Tuning an antibody against a DUF5666 domain

The antibody Fv in this study covered a patch of the DUF5666 domain-containing protein from Planctomycetota made up of a long loop and the strands beside it. The loop offered exposed backbone, a histidine, a leucine and prolines, with an aspartate on either side, while the strands added small polar and hydrophobic side chains.

Target sequence: MPLPIAGEVEVTVTGSAPVSIHGDLYADLSVMVPGDEASTRTRVPVHVLPVGADGKHHLPGPGDRLVLRVLLGQVDGVRTPD

Starting antibody: VH: DVQLQESGPSLVKPSQTLSLTCSVTGDSVTRNAWSWIRKFPGNRLEYMGYVLPDGSAVYNPSLKSRISITRDTSKNQYYLDLNSVTTEDTATYYCANVRLDYWGQGTLVTVSA VL: DIVLTQSPATLSVTPGNSVSLSCRASQSIFTNLHWYQQKSHESPRLLIKYTSELESGIPSRFRGRGRGTRFRLSINSVETEDFGMYFCQQHLEEFSTFGGGTKLEIK

The two are predicted to dock like this:
């Protein structure tokens, strides 16, 4: 599994898909970790994704860069790179 | 800042391979994802495909049997190869980053006998 | 295969008036719809990303809205430099498509 067990990692998004689970919206993200051989999939709630310049959450598209905060092998925070 | 420049032939004969080069300055070809787009006569745009930071590529299914997008990291360039062209491949070809906020100037390629 | 249908194909407007251009997706693309302007003999220019995020350097008279399958680009008080082709583009999953374009011409 290419995501670290803990810490922050900058990734490039390779795809997104919205998923609704009992009325809650999630993003299934495919991401590429630097130096990795393949995309990794992860699911995050849409409301933790960075807010765009328009004040809204958007599903990241291919080519977008994100910093994922990982705890115990799971993403618990997302921000844009500086 | 980031600049992209297409180069290659302006005329290609049917059944040949169309080969184009995109030279990238202001960014590394290995750091981001880079794409090829074409505009047909009549102003229709087609997203042809892109190469990812690991060197793998994603292709338009309508072109998948004929298209190859590759890169040369030492020259900071990436390439389009489109095999078995017909007159329907006549278009202006653009290189761009995958997010399409940086575009080359475009190069017209005519496929004609 | 996500098809984007733009309408109208051509829109004639007197400078100073406002217009709205339509883009409809064949299936939901959430907010992953982007707008481009292309003037004669120029490369496309990104105007709006993610439905409503105005790109840096683009005049505030451009505004986008929509969600899911229906999207609009509005130009408030059209200026003479605004005429040209306008394209919508989606990129949510790995594959991207463009709309057929709307020609904005000065009446």
């Amino acid at each position: 599994m290419p995501l670290p067990i803990a810490g922050e990692v900058e990734v490039t998004v390779t795809g997104s898909a919205p998923v609704s689970i009992h009325g809650d919206l999630y993003a299934d993200l495919s991401v590429m970790v630097p130096g990795d051989e393949a995309s990794t999939r992860t699911r995050v709630p849409v409301h933790v994704l960075p807010v765009g310049a328009d004040g809204k959450h958007h599903l990241p598209g291919p080519g977008d860069r994100l910093v994922l905060r990982v705890l115990l092998g799971q993403v618990d925070g997302v921000r844009t790179p500086d | 800042d980031v600049q992209l420049q297409e180069s290659g032939p302006s005329l290609v004969k049917p059944s040949q391979t169309l080969s184009l080069t995109c030279s990238v300055t202001g960014d590394s070809v290995t750091r981001n994802a880079w794409s090829w787009i074409r505009k047909f006569p009549g102003n229709r745009l087609e997203y042809m495909g892109y190469v990812l930071p690991d060197g793998s590529a994603v292709y338009n299914p309508s072109l998948k049997s004929r298209i190859s997008i590759t890169r040369d990291t030492s020259k900071n360039q990436y390439y389009l190869d489109l095999n078995s062209v017909t007159t329907e491949d006549t278009a202006t070809y653009y290189c761009a980053n995958v997010r399409l906020d940086y575009w080359g100037q475009g190069t017209l390629v005519t496929v004609s006998a | 295969d996500i098809v984007l249908t733009q309408s109208p194909a051509t829109l004639s407007v007197t400078p100073g008036n406002s217009v709205s251009l339509s883009c409809r997706a064949s299936q939901s693309i959430f907010t992953n719809l982007h707008w481009y302007q292309q003037k004669s003999h120029e490369s496309p220019r990104l105007l709006i990303k993610y439905t409503s995020e105005l790109e840096s350097g683009i005049p505030s008279r451009f505004r986008g809205r929509g969600r899911g399958t229906r999207f609009r680009l509005s130009i408030n008080s059209v200026e003479t430099e605004d005429f040209g082709m306008y394209f919508c583009q989606q990129h949510l999953e790995e594959f991207s498509t463009f709309g057929g374009g709307t020609k904005l011409e000065i009446k």

All structures and effects described here came from computation, and none from experiment. Residues are numbered sequentially along each chain, not by an antibody scheme. Antibody residues are marked heavy or light, and residues with neither mark belong to the target.

In the starting model, light Thr31, Asn32, Tyr50 and Ser52 formed hydrogen bonds along the target loop between Asp54 and Asp64. Light Phe30 and light Leu92 both met Leu59, and light His91 rested against Pro62. The heavy chain reached Gly63 and Asp64 with CDR-H3, and Thr14 and Met32 with CDR-H2.

Round 1 changed heavy Asp54 to Tyr, light Ser52 to Asp, light Glu53 to Leu and light Leu92 to Thr, and the variant ranked worse than the start. Light Thr92 kept the backbone hydrogen bond with Ser16 but no longer reached Leu59. Light Asp52 gained a salt bridge to Lys56, yet put a negative charge beside the target's Asp54 in place of a hydrogen bond. Heavy Tyr54 moved from Met32 to Pro34, and light Leu53 lost Gly52 and His58. Any of these could have contributed, and none was kept.

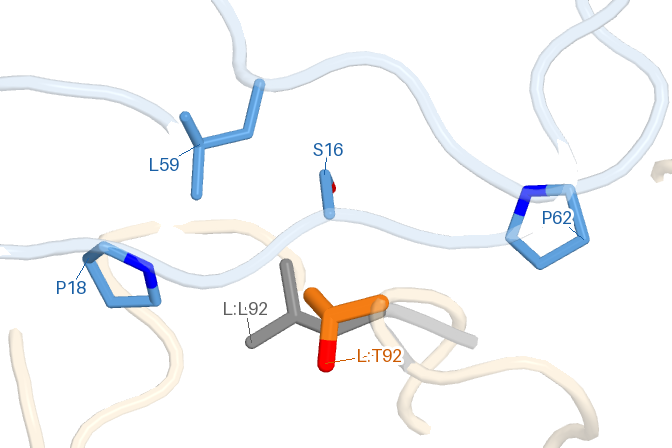
Light Leu92 to Thr near Ser16, Pro18 and Leu59, with the old side chain in gray, the new one in orange and target residues in blue. These views use one predicted model apiece and draw its polar contacts as dashes; only those that persist from model to model count as bonds in the text.

Round 2 changed heavy Asp54 to Asn and light Phe30 to Trp, and the pair ranked better. The larger ring of light Trp30 held on to Leu25 and Leu59 and extended to Pro18, plausibly burying more hydrophobic surface. Heavy Asn54 stayed against Met32 and added a hydrogen bond to the backbone of Glu37, where a neutral amide may suit the acidic surroundings better than a carboxylate. Both mutations were carried forward in the best design so far.

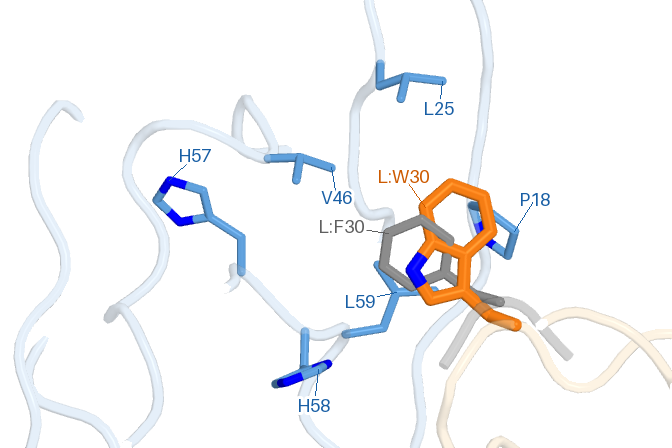
Light Phe30 to Trp among target residues Pro18, Leu25, Val46 and Leu59.

In round 3, light Glu53 to Thr and light Leu92 to Val ranked far worse. Light Glu53 had lain against Gly52, Asp54 and His58, whereas threonine only grazed that stretch. Light Val92 still hydrogen bonded to Ser16 but lost Leu59, as threonine had at this position. A short, branched side chain probably cannot span that gap, though the two mutations were not tested apart.

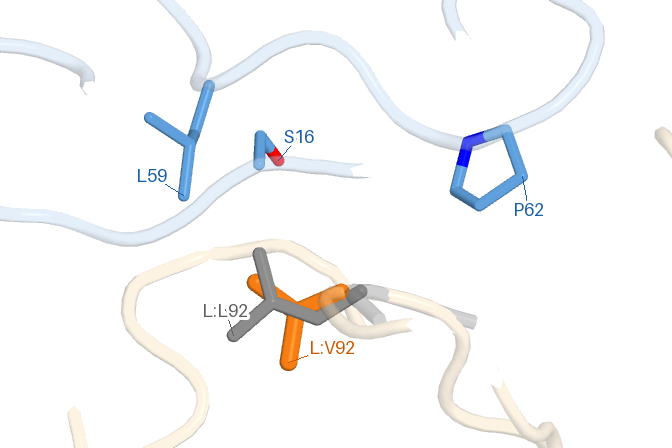
Light Leu92 to Val beside target residues Ser16, Leu59 and Pro62.

Round 4 combined heavy Arg99 to Lys, light Asn32 to Arg, light Tyr50 to Trp and light Ser52 to Ile. It ranked far worse, and the antibody could not be placed reliably on the target. In the best design so far, heavy Arg99 formed a salt bridge with Asp64, while hydrogen bonds linked light Asn32 to the Leu59 backbone, light Tyr50 to Gly61 and Asp64, and light Ser52 to Asp54. Such bonds need precise geometry, so disturbing them together probably undid the fit to the loop.

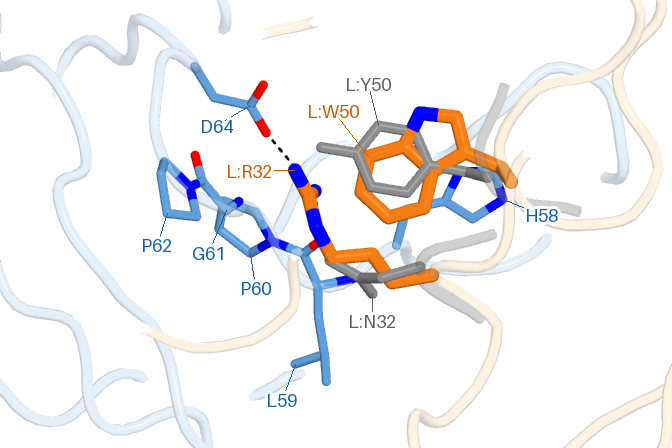
Light Tyr50 to Trp and light Asn32 to Arg near target residues His58, Leu59, Gly61 and Asp64.

Light Trp30 to Lys and light His91 to Trp followed in round 5 and ranked far worse. No dependable model of the complex emerged, leaving only the old contacts as a guide. Lysine would bring a charge to the hydrophobic cluster of Pro18, Leu25 and Leu59, and tryptophan might crowd Pro62.

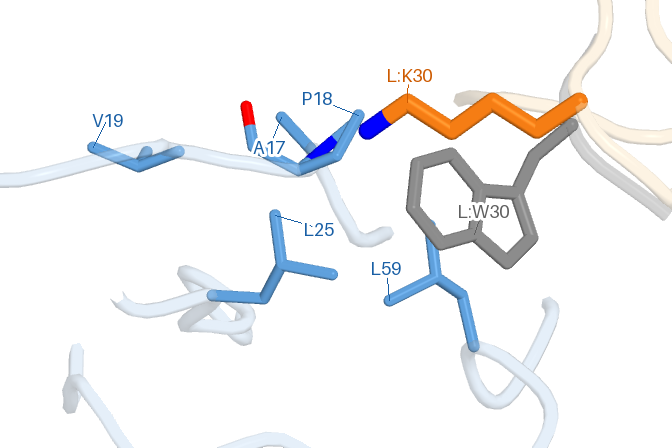
Light Trp30 to Lys, laid onto the earlier design's pose, near target residues Pro18, Leu25 and Leu59.

Round 6 tried heavy Pro53 to Glu, light Thr31 to Gln, light Ser52 to Asp and light Glu93 to Gln, and ranked worse. Salt bridges appeared from heavy Glu53 to Arg65 and from light Asp52 to Lys56. However, heavy Glu53 gave up Thr12, light Gln31 left His58 for Lys56, and light Asp52 again faced the like charge of Asp54. Light Gln93 remained peripheral. The new charge pairs apparently did not repay the lost hydrogen bonds and packing.

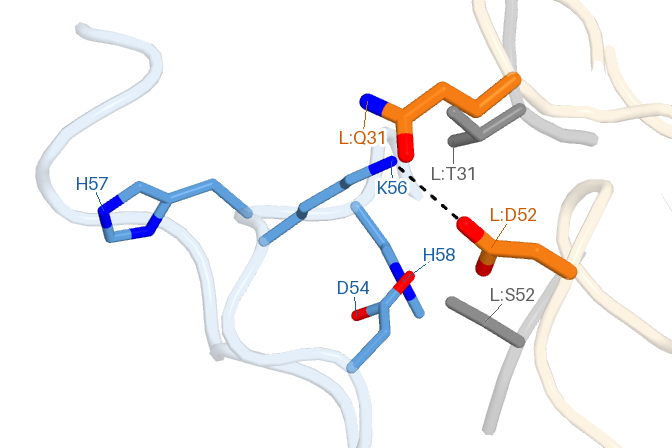
Light Ser52 to Asp and light Thr31 to Gln near target residues Asp54, Lys56 and His58.

With light Thr31 to Tyr and light Leu92 to Asn, round 7 ranked far worse, and the binding position became uncertain. Tyrosine may have been too bulky where light Thr31 had bonded to His58, and polar asparagine was probably a poor substitute for leucine against Leu59.

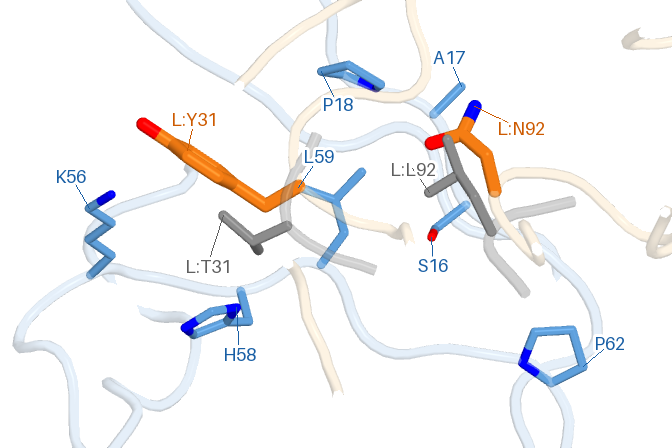
Light Leu92 to Asn and light Thr31 to Tyr with target residues Ser16, Pro18, His58 and Leu59.

Round 8 changed heavy Asn54 to Arg and light His91 to Leu, and the result ranked far worse. Heavy Asn54 had contacted Met32 and the Glu37 backbone, and light His91 had contacted Pro62. Arginine might seem a natural partner for the acidic Asp36 and Glu37, but the variant gave no trustworthy structure, so the cause of the drop remained unclear.

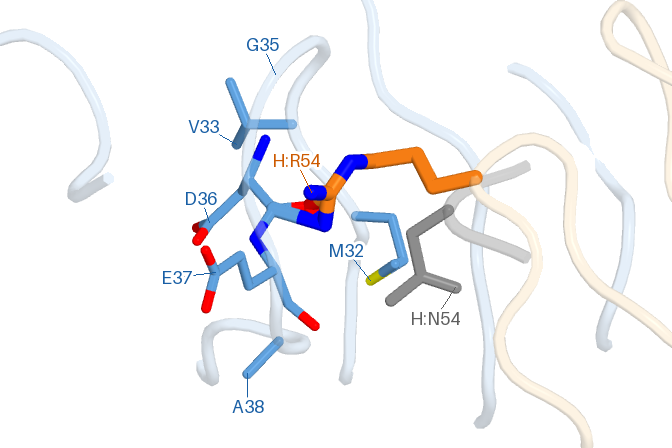
Heavy Asn54 to Arg near target residues Met32, Asp36 and Glu37.

In round 9, light Tyr50 to Phe and light Leu92 to Ser ranked far worse, again without a reliable complex. Phenylalanine lacks the hydroxyl through which light Tyr50 had bonded to Asp64 and the Gly61 backbone, and serine offers Leu59 little nonpolar surface. Either loss, or both, could explain the result.

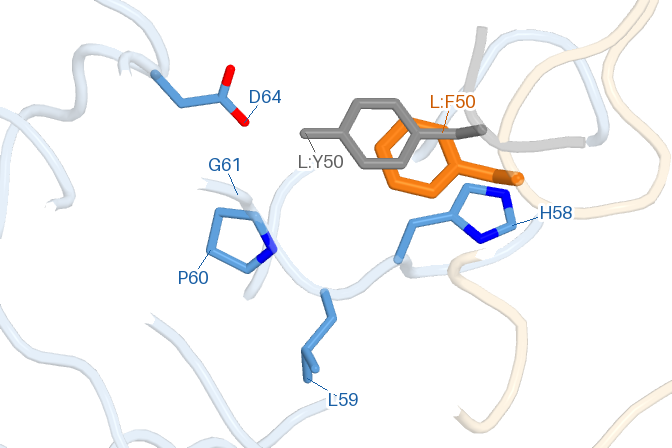
Light Tyr50 to Phe beside target residues His58, Gly61 and Asp64.

Round 10 paired heavy Tyr50 to Gly with light Leu92 to Arg and ranked far worse. The variant could not be positioned with confidence. Arginine would place a long, charged side chain by Leu59. Heavy Tyr50 had only brushed Thr14 and Pro62, but removing its ring might have loosened the antibody's own structure.

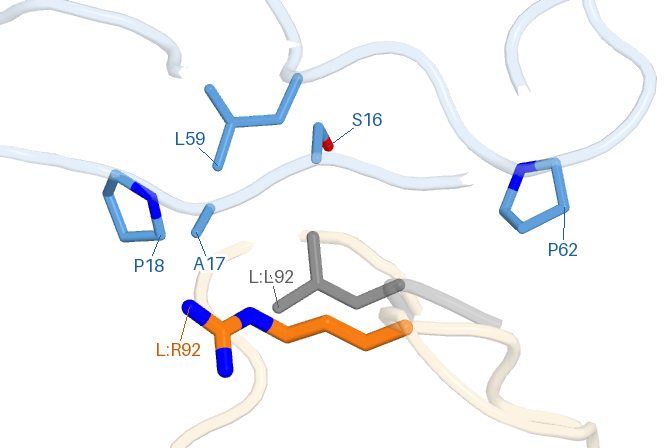
Light Leu92 to Arg, laid onto the earlier design's pose, near target residues Ser16, Pro18 and Leu59.

Heavy Arg99 to His and light His91 to Val, in round 11, ranked worse. Heavy His99 still touched Asp64, but a hydrogen bond replaced the salt bridge, and the contacts from Gly61 to Gly63 disappeared. Light Val91 only skimmed Pro62. Both smaller side chains seemed to cover this end of the loop less fully.

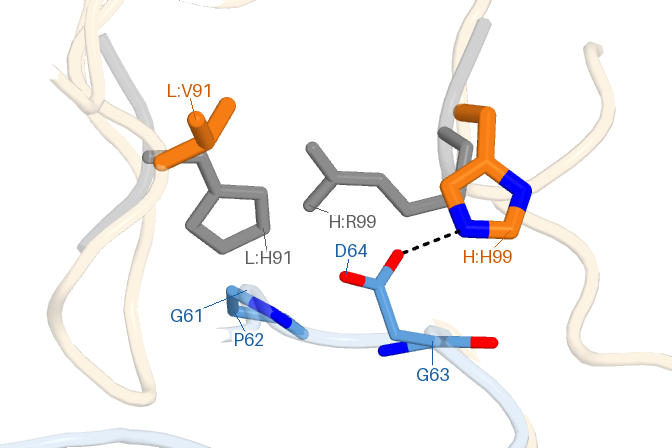
Heavy Arg99 to His and light His91 to Val along target residues Gly61 to Asp64.

Round 12 brought heavy Pro53 to Phe, light Thr31 to Asp, light Glu53 to Asp and light Glu94 to Pro, and it ranked better. Heavy Phe53 kept Thr12 and also reached Met32. Light Asp31 preserved the hydrogen bond and packing with His58 while adding a bond to the Leu59 backbone. Light Asp53 made no steady contact in this model, which cost packing but may have eased repulsion from Asp54. Light position 94 had no lasting contact before or after, so contacts did not reveal its role. All four mutations were carried forward, with their separate shares unknown.

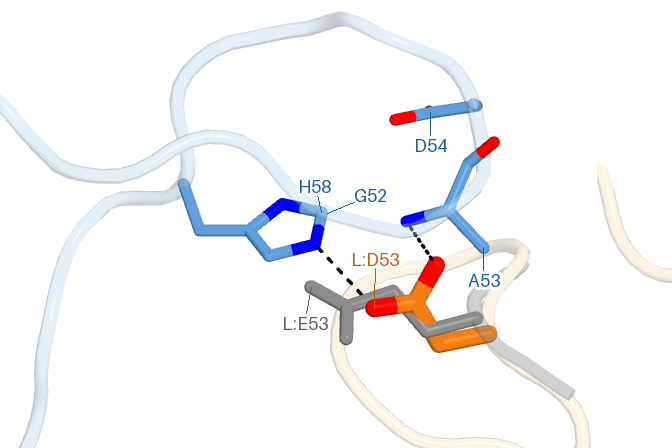
Light Glu53 to Asp near target residues Gly52, Ala53, Asp54 and His58.

Round 13 changed light Ile29 to Leu and light Asp31 to Asn, and ranked better than the round 12 design. Light Asn31 let go of His58 and bonded to the backbone of both His57 and Leu59. An amide can donate as well as accept hydrogen bonds, which may suit an exposed main chain. Light Leu29, like the isoleucine before it, hardly reached Leu59, so any effect was probably indirect. Nearby, light Asn32 and light Tyr50 settled against Leu59. This became the best design so far.

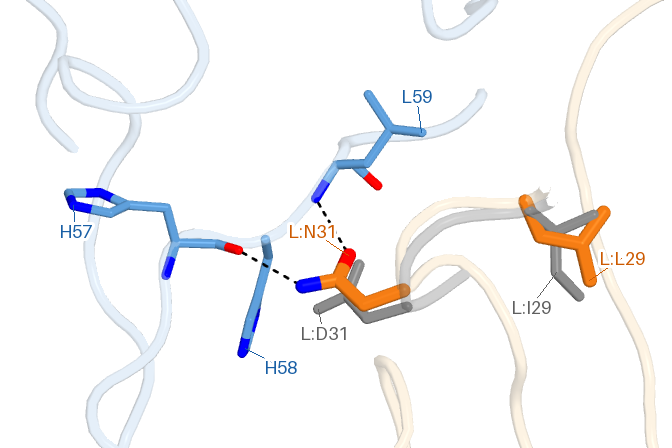
Light Asp31 to Asn and light Ile29 to Leu beside target residues His57, His58 and Leu59.

Round 14 combined light Ile29's replacement, Leu29, to Met with light Tyr50 to Ser, light His91 to Asp and light Leu92 to Tyr, and ranked far worse. Light Ser50 retained His58 but lost Leu59 and the hydrogen bond to Asp64. Light Tyr92 kept Pro18 and Leu59 but lost Ser16, light Asp91 set a charge against nonpolar Pro62, and light Met29 made no stable contact. A new salt bridge from light Lys49 to Asp64 evidently did not compensate.

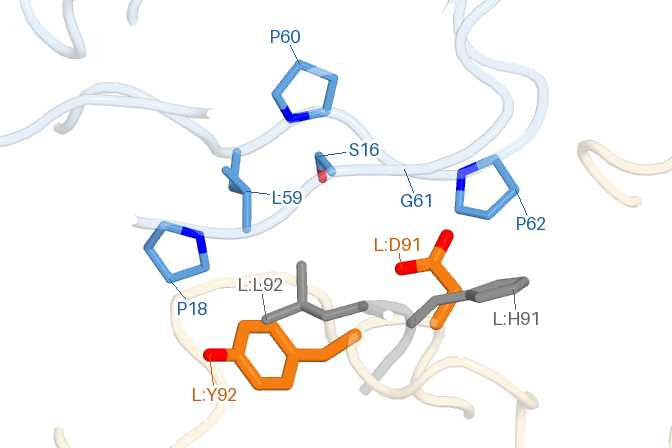
Light Leu92 to Tyr and light His91 to Asp with target residues Ser16, Pro18, Leu59 and Pro62.

In round 15, light Asn32 to Leu and light His91 to Tyr ranked far worse. Both touched more of the loop, with light Leu32 spanning Leu59 to Gly61 and light Tyr91 covering Gly61 and Pro62. Yet the bond from light Asn32 to the Leu59 backbone vanished, light Tyr50 lost Leu59, and light Leu92 lost Ser16. The added bulk may have displaced a more exact fit.

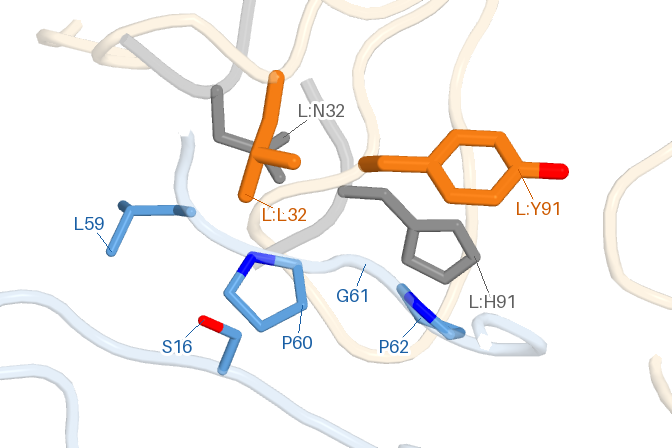
Light Asn32 to Leu and light His91 to Tyr along target residues Leu59 to Pro62.

The round 13 design was the best overall and ranked far better than the start, with a confidently predicted interface. It carried heavy Pro53 to Phe, heavy Asp54 to Asn, light Ile29 to Leu, light Phe30 to Trp, light Thr31 to Asn, light Glu53 to Asp and light Glu94 to Pro. In its model, light Asp53 lay against His58 and Asp54, so the like-charge pairing there had not gone away.

Final antibody: VH: DVQLQESGPSLVKPSQTLSLTCSVTGDSVTRNAWSWIRKFPGNRLEYMGYVLFNGSAVYNPSLKSRISITRDTSKNQYYLDLNSVTTEDTATYYCANVRLDYWGQGTLVTVSA VL: DIVLTQSPATLSVTPGNSVSLSCRASQSLWNNLHWYQQKSHESPRLLIKYTSDLESGIPSRFRGRGRGTRFRLSINSVETEDFGMYFCQQHLEPFSTFGGGTKLEIK

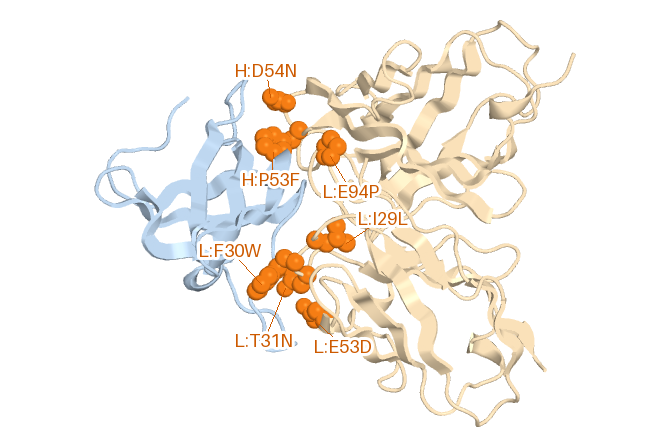
The whole final complex, with the target in pale blue, the antibody in pale orange and side chains that differ from the start as orange spheres.

For this target, the predictions favored hydrophobic side chains around Leu59 and well-placed polar groups along its loop. That meant a large aromatic at light 30 against Leu25, Val46 and Leu59, leucine at light 92, and short amides at light 31 and 32 to bond with the backbone. Light Tyr50 and heavy Arg99 served Asp64, light Ser52 served Asp54, and light His91 fitted Pro62. On the strands, the favored design set heavy Leu52, Phe53 and Asn54 against the target's Thr14, Thr12 and Met32, while light Glu93 engaged Ser16 and Arg41.

The predictions disfavored every variant that replaced light Asn32, Tyr50, Ser52, His91 or Leu92, or heavy Arg99, although those mutations always came with others. They suggested avoiding charges in the hydrophobic cluster, an acid at light 52, and extra bulk or new salt bridges gained at the expense of hydrogen bonds to the loop.